The target was immunity protein 50 of a polymorphic toxin system from Microbacterium.

Target sequence: MRPFGPRSYVVSLEVPFGFGDDVELDHDPASLRHGLKPFLRIDLTLYELPIPDFTTTYGIYFATPPLAEQLRPLRGLREREFSLSFDPQMQELGAFEGKQLPELVCFDVTGTFGVDDFSHVEGEADLLVSQRAAAALRRFDLGQLGTIRRFRRAR

Starting minibinder: GLEEAIRRVAKDEEELKKLRELAEEILNDDSPEGKVLYIKLKQYLLYYGKNSKEIIEAFEEEVERRRREREEEE

The two are predicted to dock like this:
Amino acid sequence: MRPFGPRSYVVSLEVPFGFGDDVELDHDPASLRHGLKPFLRIDLTLYELPIPDFTTTYGIYFATPPLAEQLRPLRGLREREFSLSFDPQMQELGAFEGKQLPELVCFDVTGTFGVDDFSHVEGEADLLVSQRAAAALRRFDLGQLGTIRRFRRAR
Amino acid sequence: GLEEAIRRVAKDEEELKKLRELAEEILNDDSPEGKVLYIKLKQYLLYYGKNSKEIIEAFEEEVERRRREREEEE
Repeated sequence: MRPFGPRSYVVSLEVPFGFGDDVELDHDPASLRHGLKPFLRIDLTLYELPIPDFTTTYGIYFATPPLAEQLRPLRGLREREFSLSFDPQMQELGAFEGKQLPELVCFDVTGTFGVDDFSHVEGEADLLVSQRAAAALRRFDLGQLGTIRRFRRAR
Repeated sequence: GLEEAIRRVAKDEEELKKLRELAEEILNDDSPEGKVLYIKLKQYLLYYGKNSKEIIEAFEEEVERRRREREEEE
């Protein structure tokens, strides 16, 4: 029998997205996941470029294509369709001059803690990853605020 | 204040150091680049912080205070 609770890691990521005009959330209280309303339609705006290889907003996660290829064999992620545009105010300020929208892959987290590579602690929005998922992520740019820390429960 | 608010958000010493460094960068930069950094911090705090409103308000107050001080030096 494999011991429960192999090494797991908590991932904190930069949040370079806002909600677009066409975003739709599931407002049924029974549908909440980790205190967050699920997306029915993912429509986002981008606040800055460049962005890290792995980023998040509101319980969904975004990877650049090279990172996404490393994540697809792992368990606990589901790809989602989404739309993305530049944030109008940041565009007016010149934040995106000479730049194009990045190509990204959007993931939902569907995994179970202790079983899959990607999950959440029950009742918490923080992303939990397996040791092999953490190793994959460490090879990529997580940005100034991105961190991967050992998950430890308080005694 | 702002320092107290950052301490409540930070999960460990590494994050505390990063947030302090980012906060000082924001507070010392009036340019559009500084506004991008502020948005980065704001989004991070809104997503992860339990007291993000208090922290954002403290930042906005400190930014305004420093802007007034620079204007008075002229």

Every structure and effect described here was computed, not measured.

The first step put histidine in place of the binder's Lys40, isoleucine in place of Tyr44 and phenylalanine in place of Tyr47. Binding was expected to fall sharply relative to the starting design, which was retained. Lys40 had formed a salt bridge with target Glu14, Tyr44 had lain against target Leu13 and Leu145, and Tyr47 had hydrogen-bonded to the backbone of target Gly59. The variant could not be placed reliably on the target.

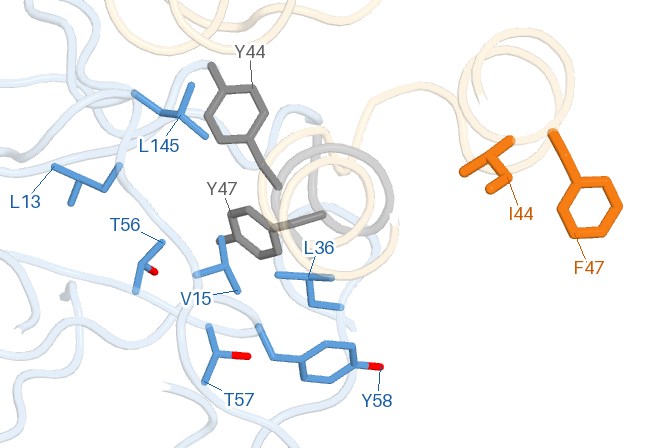
Phenylalanine at 47 and isoleucine at 44, overlaid on the earlier pose, with old side chains gray, new ones orange and target residues, including Leu13, Tyr58 and Leu145, blue. Only one of the repeated predictions is pictured each time, with dashes for its possible hydrogen bonds; the text follows the consensus of the predictions, so the two can differ.

Given threonine in place of Ile39, leucine in place of Lys40 and glutamate in place of Tyr48, predicted binding was greatly diminished. Ile39 had touched target Tyr47 and Met90, and Tyr48 had hydrogen-bonded to the backbone of target Leu13. No dependable complex emerged, and the loss could not be assigned to one change.

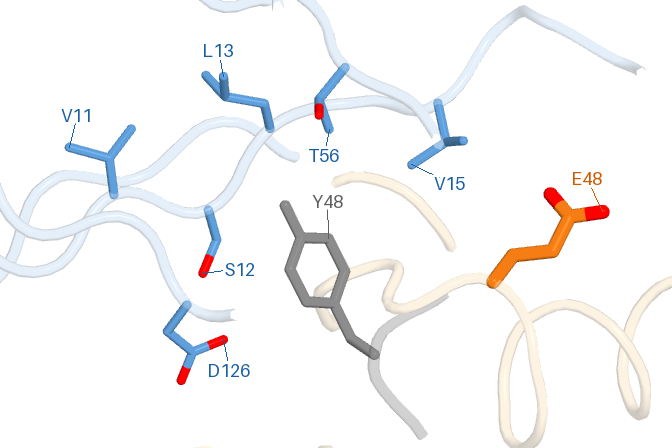
Glutamate at 48, overlaid on the earlier pose near target Ser12 and Leu13.

With threonine in place of Lys11, serine in place of Tyr44 and glutamate in place of Tyr47, modelled binding trailed far behind the starting design's. Lys11 had hydrogen-bonded to target Ser12. The new geometry was uncertain, but the lost rings may have left target Val15 and Leu145 poorly covered.

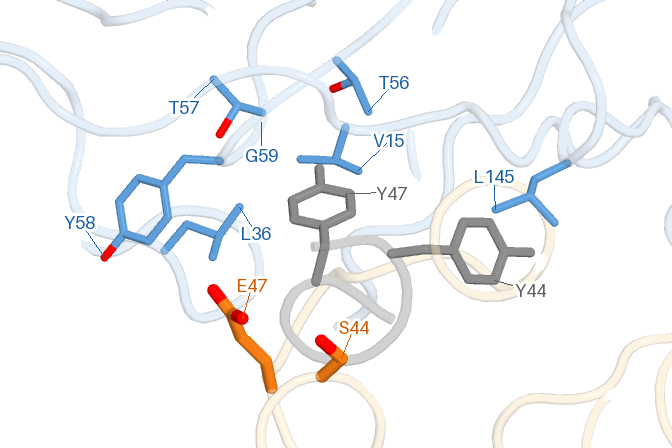
Glutamate at 47 and serine at 44, overlaid on the earlier pose near target Val15 and Leu145.

Asparagine in place of Lys40, valine in place of Gln43 and arginine in place of Tyr48 made a binder predicted to be far inferior, so the starting design still stood. Asparagine could not supply the salt bridge, nor could valine's side chain replace Gln43's hydrogen bond to the backbone of target Phe17. No clear binding mode was found.

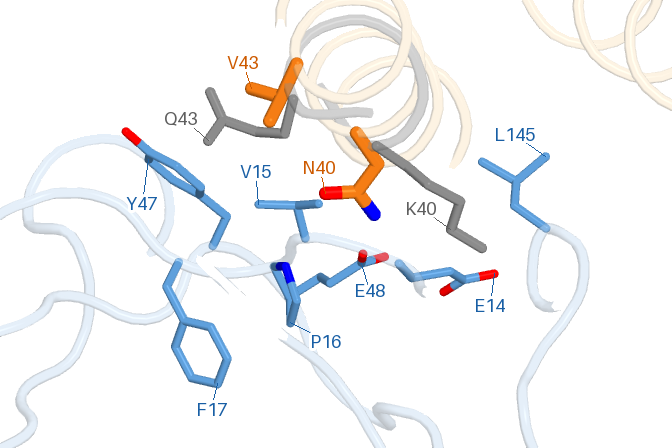
Asparagine at 40 and valine at 43, overlaid on the earlier pose near target Glu14 and Phe17.

The next step put histidine in place of Tyr44, methionine in place of Tyr47 and leucine in place of Glu62. Predicted affinity increased, and this became the best design so far. Glu62 had lacked a steady partner, whereas Leu62 rested on target Gln144 and Leu145. His44 stayed against target Leu145, and Met47 against target Val15, Thr57 and Tyr58, without the tyrosine's hydrogen bond. The binder shifted, bringing its Phe59 to target Leu145 and its Arg65 into a hydrogen bond with target Gln144, while its Lys11 left the like-charged target Arg149. Better burial of Leu145 may have helped, though no change was tested alone.

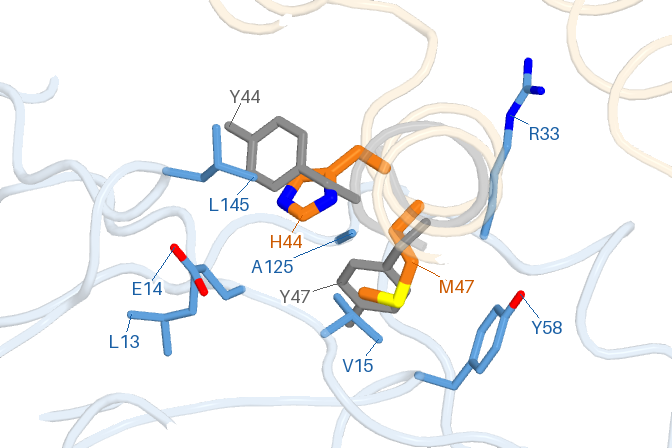
Methionine at 47 and histidine at 44, with target Val15, Tyr58 and Leu145.

When isoleucine was introduced in place of Pro32, tryptophan in place of Gln43 and alanine in place of Leu46, computed binding improved, and all three were kept. Gln43 had by then touched only target Val15; the broad indole also reached target Gly18, Phe19, Tyr47 and Tyr58, plausibly suiting this aromatic patch. Ile32 met target Leu93 and Ala95, where proline had merely grazed the surface. Position 46 still only brushed target Tyr58.

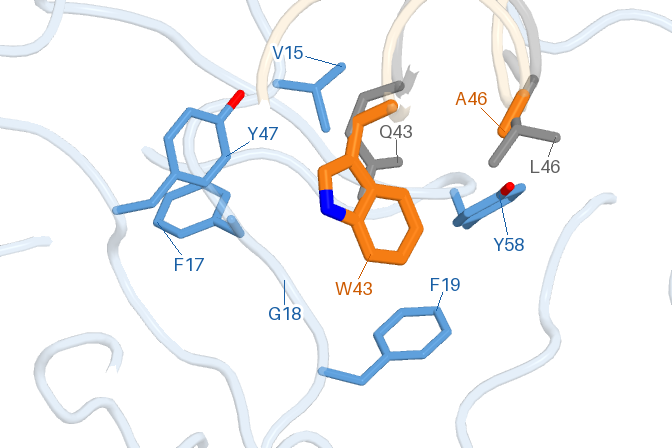
Tryptophan at 43 and alanine at 46, with target Phe19, Tyr47 and Tyr58.

With alanine in place of His44 and threonine in place of both Tyr48 and Arg65, binding was expected to drop far below that of the best design so far. His44 had lain against target Glu14, Val15 and Leu145, while Tyr48 and Arg65 had hydrogen-bonded to target Leu13 and Gln144, respectively. The shorter side chains perhaps could not reach, although their placement was unresolved.

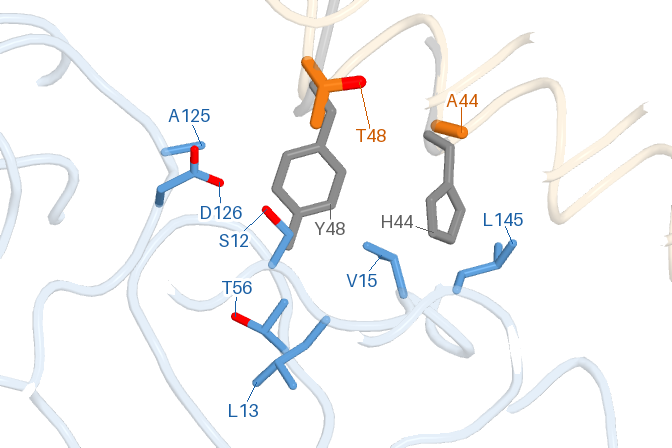
Threonine at 48 and alanine at 44, overlaid on the earlier pose near target Leu13 and Leu145.

Given aspartate in place of Ile32, valine in place of Ile39 and tyrosine in place of Lys40, much weaker binding was predicted, with no reliable complex. The isoleucines had covered nonpolar surface including target Leu93 and Met90. Lys40 had paired with target Glu14 and Glu48, whose charge tyrosine could not balance.

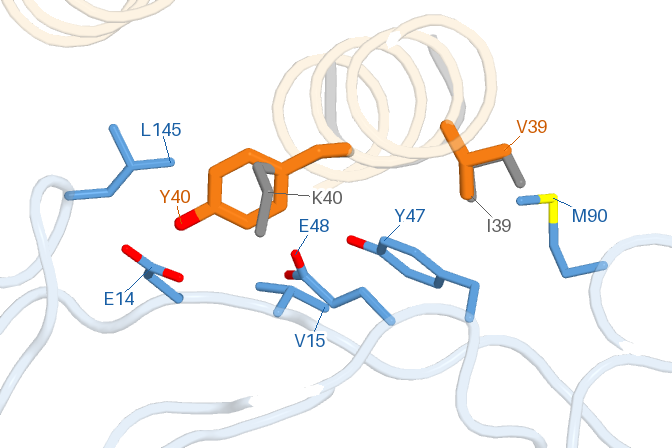
Valine at 39 and tyrosine at 40, overlaid on the earlier pose near target Glu14, Glu48 and Met90.

With lysine in place of Glu33, modelled binding lagged far behind that of the best design so far. Glu33 had made no lasting contact with the target, and the variant found no convincing position, so the contacts did not explain the loss.

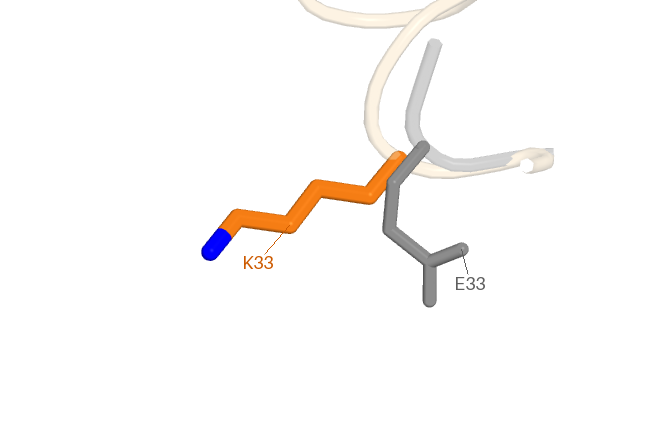
Lysine at 33, with no target residue close enough to draw.

Histidine in place of Lys40, now alone, made the binder far inferior in predicted binding. Its arrangement on the target was uncertain, but histidine, shorter and mostly neutral, probably could not sustain the salt bridges to target Glu14 and Glu48.

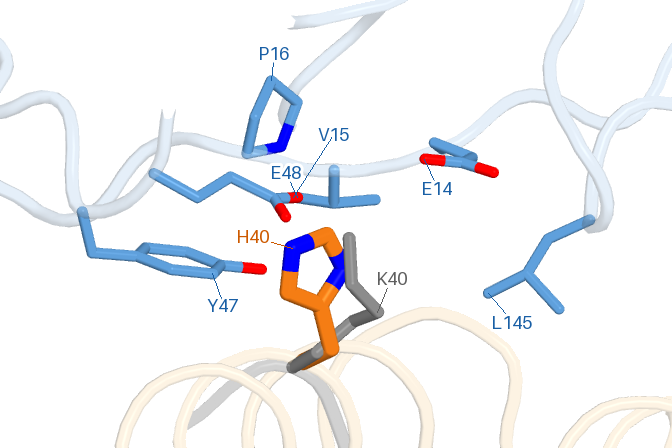
Histidine at 40, overlaid on the earlier pose near target Glu14 and Glu48.

With proline in place of Leu62, computed affinity decreased steeply, and no trustworthy complex remained. Leu62 had reached target Gln144 and Leu145 from the binder's fourth helix. Proline, lacking a backbone amide hydrogen, may have distorted that helix as well as removing the packing.

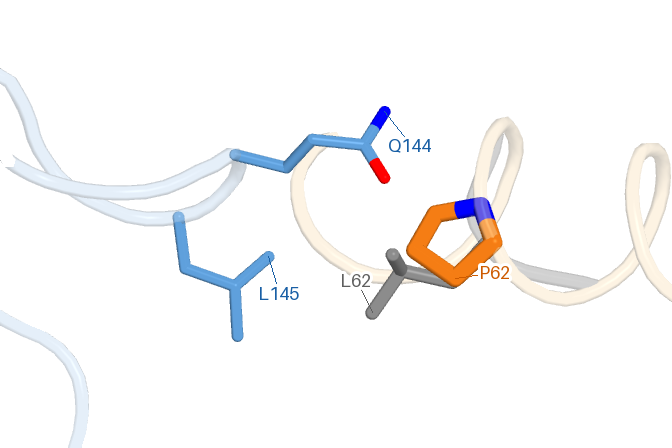
Proline at 62, overlaid on the earlier pose near target Gln144 and Leu145.

When phenylalanine was introduced in place of Lys42, predicted binding improved, and the change was carried forward, the first since the step that brought Trp43. Neither side chain steadily touched the target, and binder Arg65 lost its packing against target Gln144, so the contacts left the gain unexplained.

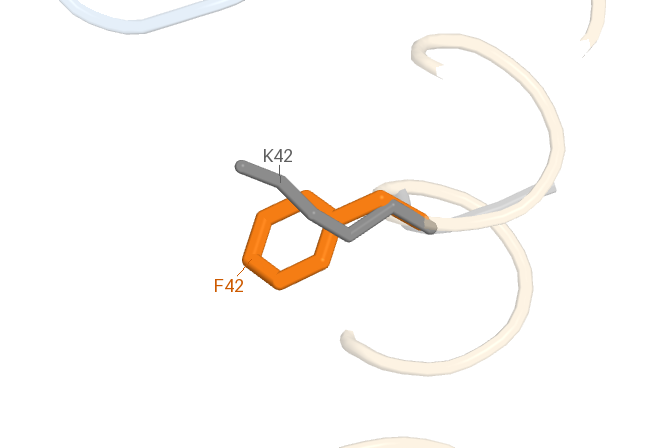
Phenylalanine at 42, with no target residue near enough to show.

With serine in place of Lys35, leucine in place of Val36 and arginine in place of Lys50, binding was expected to decrease. Ser35 scarcely reached target Met90 and Leu93, on which lysine had rested, while Leu36 kept valine's partners. Arg50 traded a hydrogen bond to target His34 for a salt bridge with target Glu124. Binder Trp43 lost contact with target Val15 and Tyr58, so poorer packing may have outweighed the new ion pair.

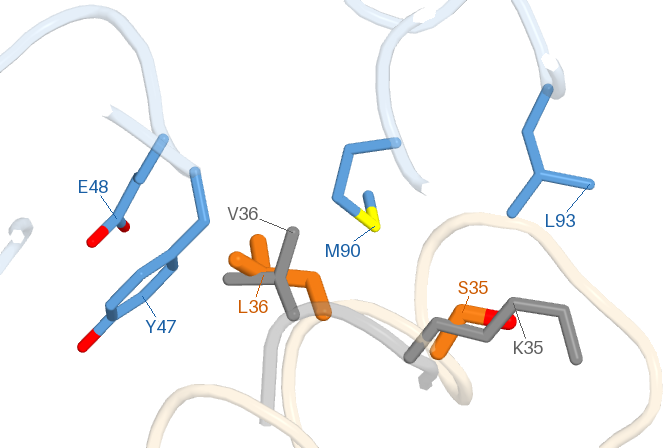
Leucine at 36 and serine at 35, with target Tyr47, Glu48, Met90 and Leu93.

Given glutamate in place of Lys40, predicted binding was severely diminished. No reliable geometry emerged, but an acid would probably repel target Glu14 and Glu48. Like the histidine result, this suggested a need for positive charge here.

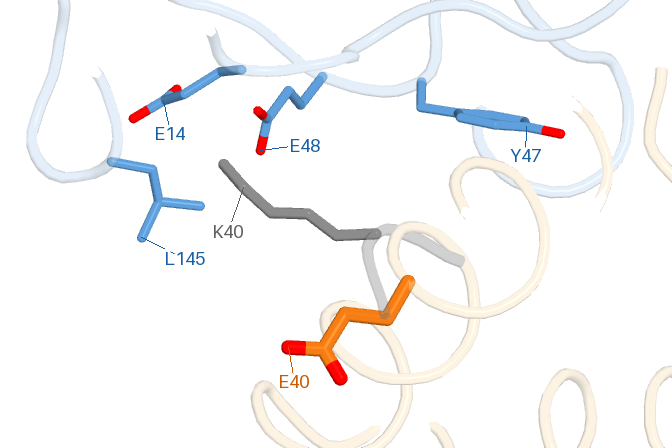
Glutamate at 40, with target Glu14 and Glu48.

With isoleucine in place of Val36, glutamine in place of Trp43 and tyrosine in place of Phe59, modelled binding fell far short of that of the best design so far. Gln43 hydrogen-bonded to the backbone of target Phe17 but gave up the indole's aromatic neighbours, plausibly a poor exchange. Ile36 traded target Tyr47 for Met90, and Tyr59 remained on target Leu145, which binder Lys40 no longer touched.

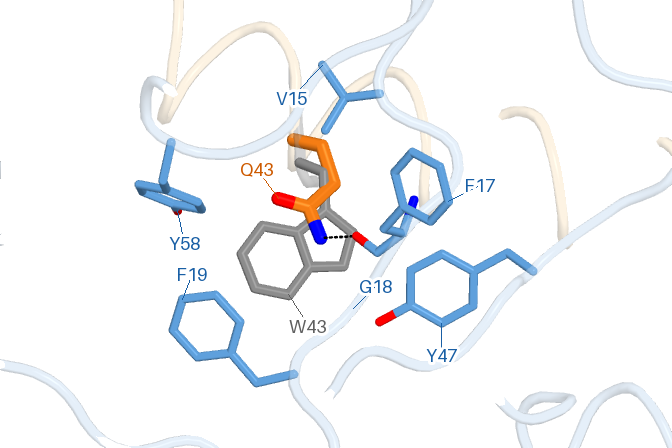
Glutamine at 43, with target Phe17, Phe19, Tyr47 and Tyr58.

Valine in place of Tyr48 made the binder inferior in predicted binding. Tyrosine had lain against target Leu13 and Ala125 and hydrogen-bonded to the former's backbone. Valine only grazed target Tyr58, apparently lacking both the reach and the polar tip.

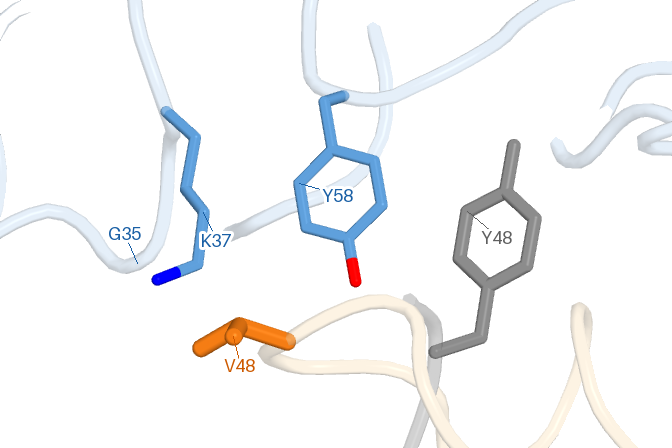
Valine at 48, with the old binder overlaid on the new pose near target Gly35, Lys37 and Tyr58.

The next step put valine in place of Ile39, aspartate in place of Trp43 and lysine in place of Leu62. Computed affinity decreased greatly. Val39 lost target Met90, and Asp43 packed only against target Val15. New hydrogen bonds, from Asp43 to target Tyr58 and from Lys62 to target Gln144, seemingly could not repay the lost nonpolar contact.

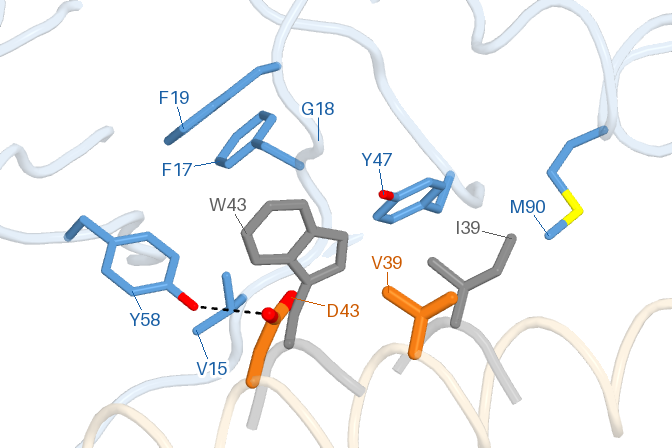
Aspartate at 43 and valine at 39, with target Val15, Tyr58 and Met90.

When isoleucine was introduced in place of Val36, leucine in place of Tyr48 and tyrosine in place of Phe59, predicted binding weakened sharply, leaving no clear binding mode. Leucine could not reproduce Tyr48's hydrogen bond to target Leu13, but the other changes, both present in an earlier steep loss, may also have contributed.

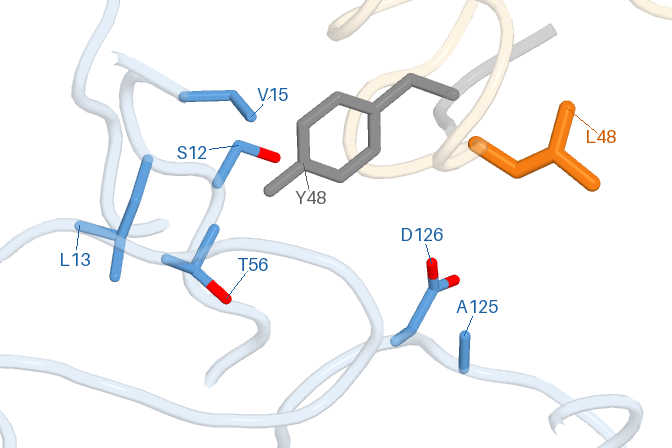
Leucine at 48, with target Ser12, Leu13 and Ala125.

With glutamate in place of both Val36 and Trp43, and phenylalanine in place of Ile39, binding was expected to decrease drastically. All three original residues had touched target Tyr47. The new contacts were uncertain, but acids were probably ill suited to that aromatic patch and to target Glu48, beside position 36.

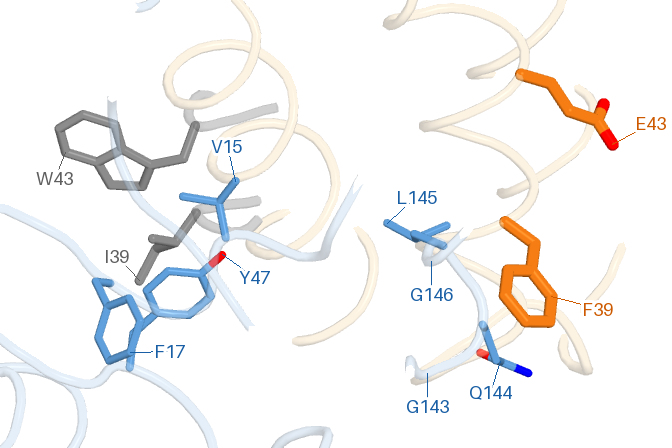
Glutamate at 43 and phenylalanine at 39, overlaid on the earlier pose near target Val15, Phe17 and Tyr47.

The best design overall carried Ile32, Phe42, Trp43, His44, Ala46, Met47 and Leu62. Its interface was modelled with confidence, and its predicted binding far exceeded the starting design's.

Final sequence: GLEEAIRRVAKDEEELKKLRELAEEILNDDSIEGKVLYIKLFWHLAMYGKNSKEIIEAFEELVERRRREREEEE

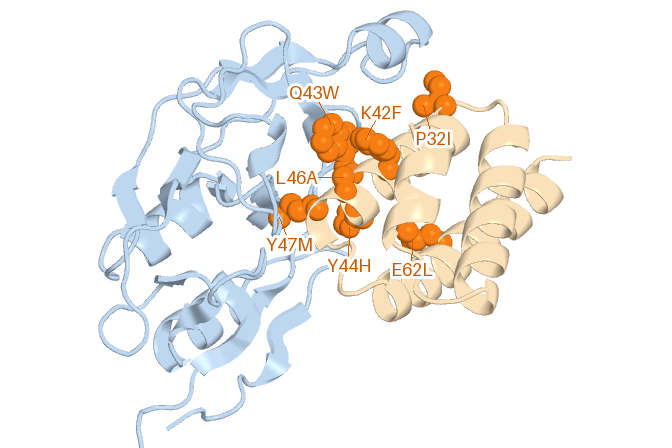
The final complex, with the target pale blue, the binder pale orange and the changed side chains as orange spheres.

The predictions favored an interface carried by the binder's third helix: lysine at 40 to pair with target Glu14 and Glu48, a large aromatic at 43 against target Phe19, Tyr47 and Tyr58, and tyrosine at 48 to reach the backbone of target Leu13. Nonpolar side chains at binder positions 32, 36, 39 and 47 extended this surface, while His44, Phe59 and Leu62 surrounded target Leu145, though the evidence for these positions, as for 43, came mostly from combined changes. Phenylalanine at 42 and glutamate at 33 were each preferred to lysine for reasons the contacts did not reveal. The predictions argued against neutralizing or reversing the charge at 40, shortening the side chain at 48, placing proline at 62, and exchanging broad nonpolar packing for isolated polar bonds.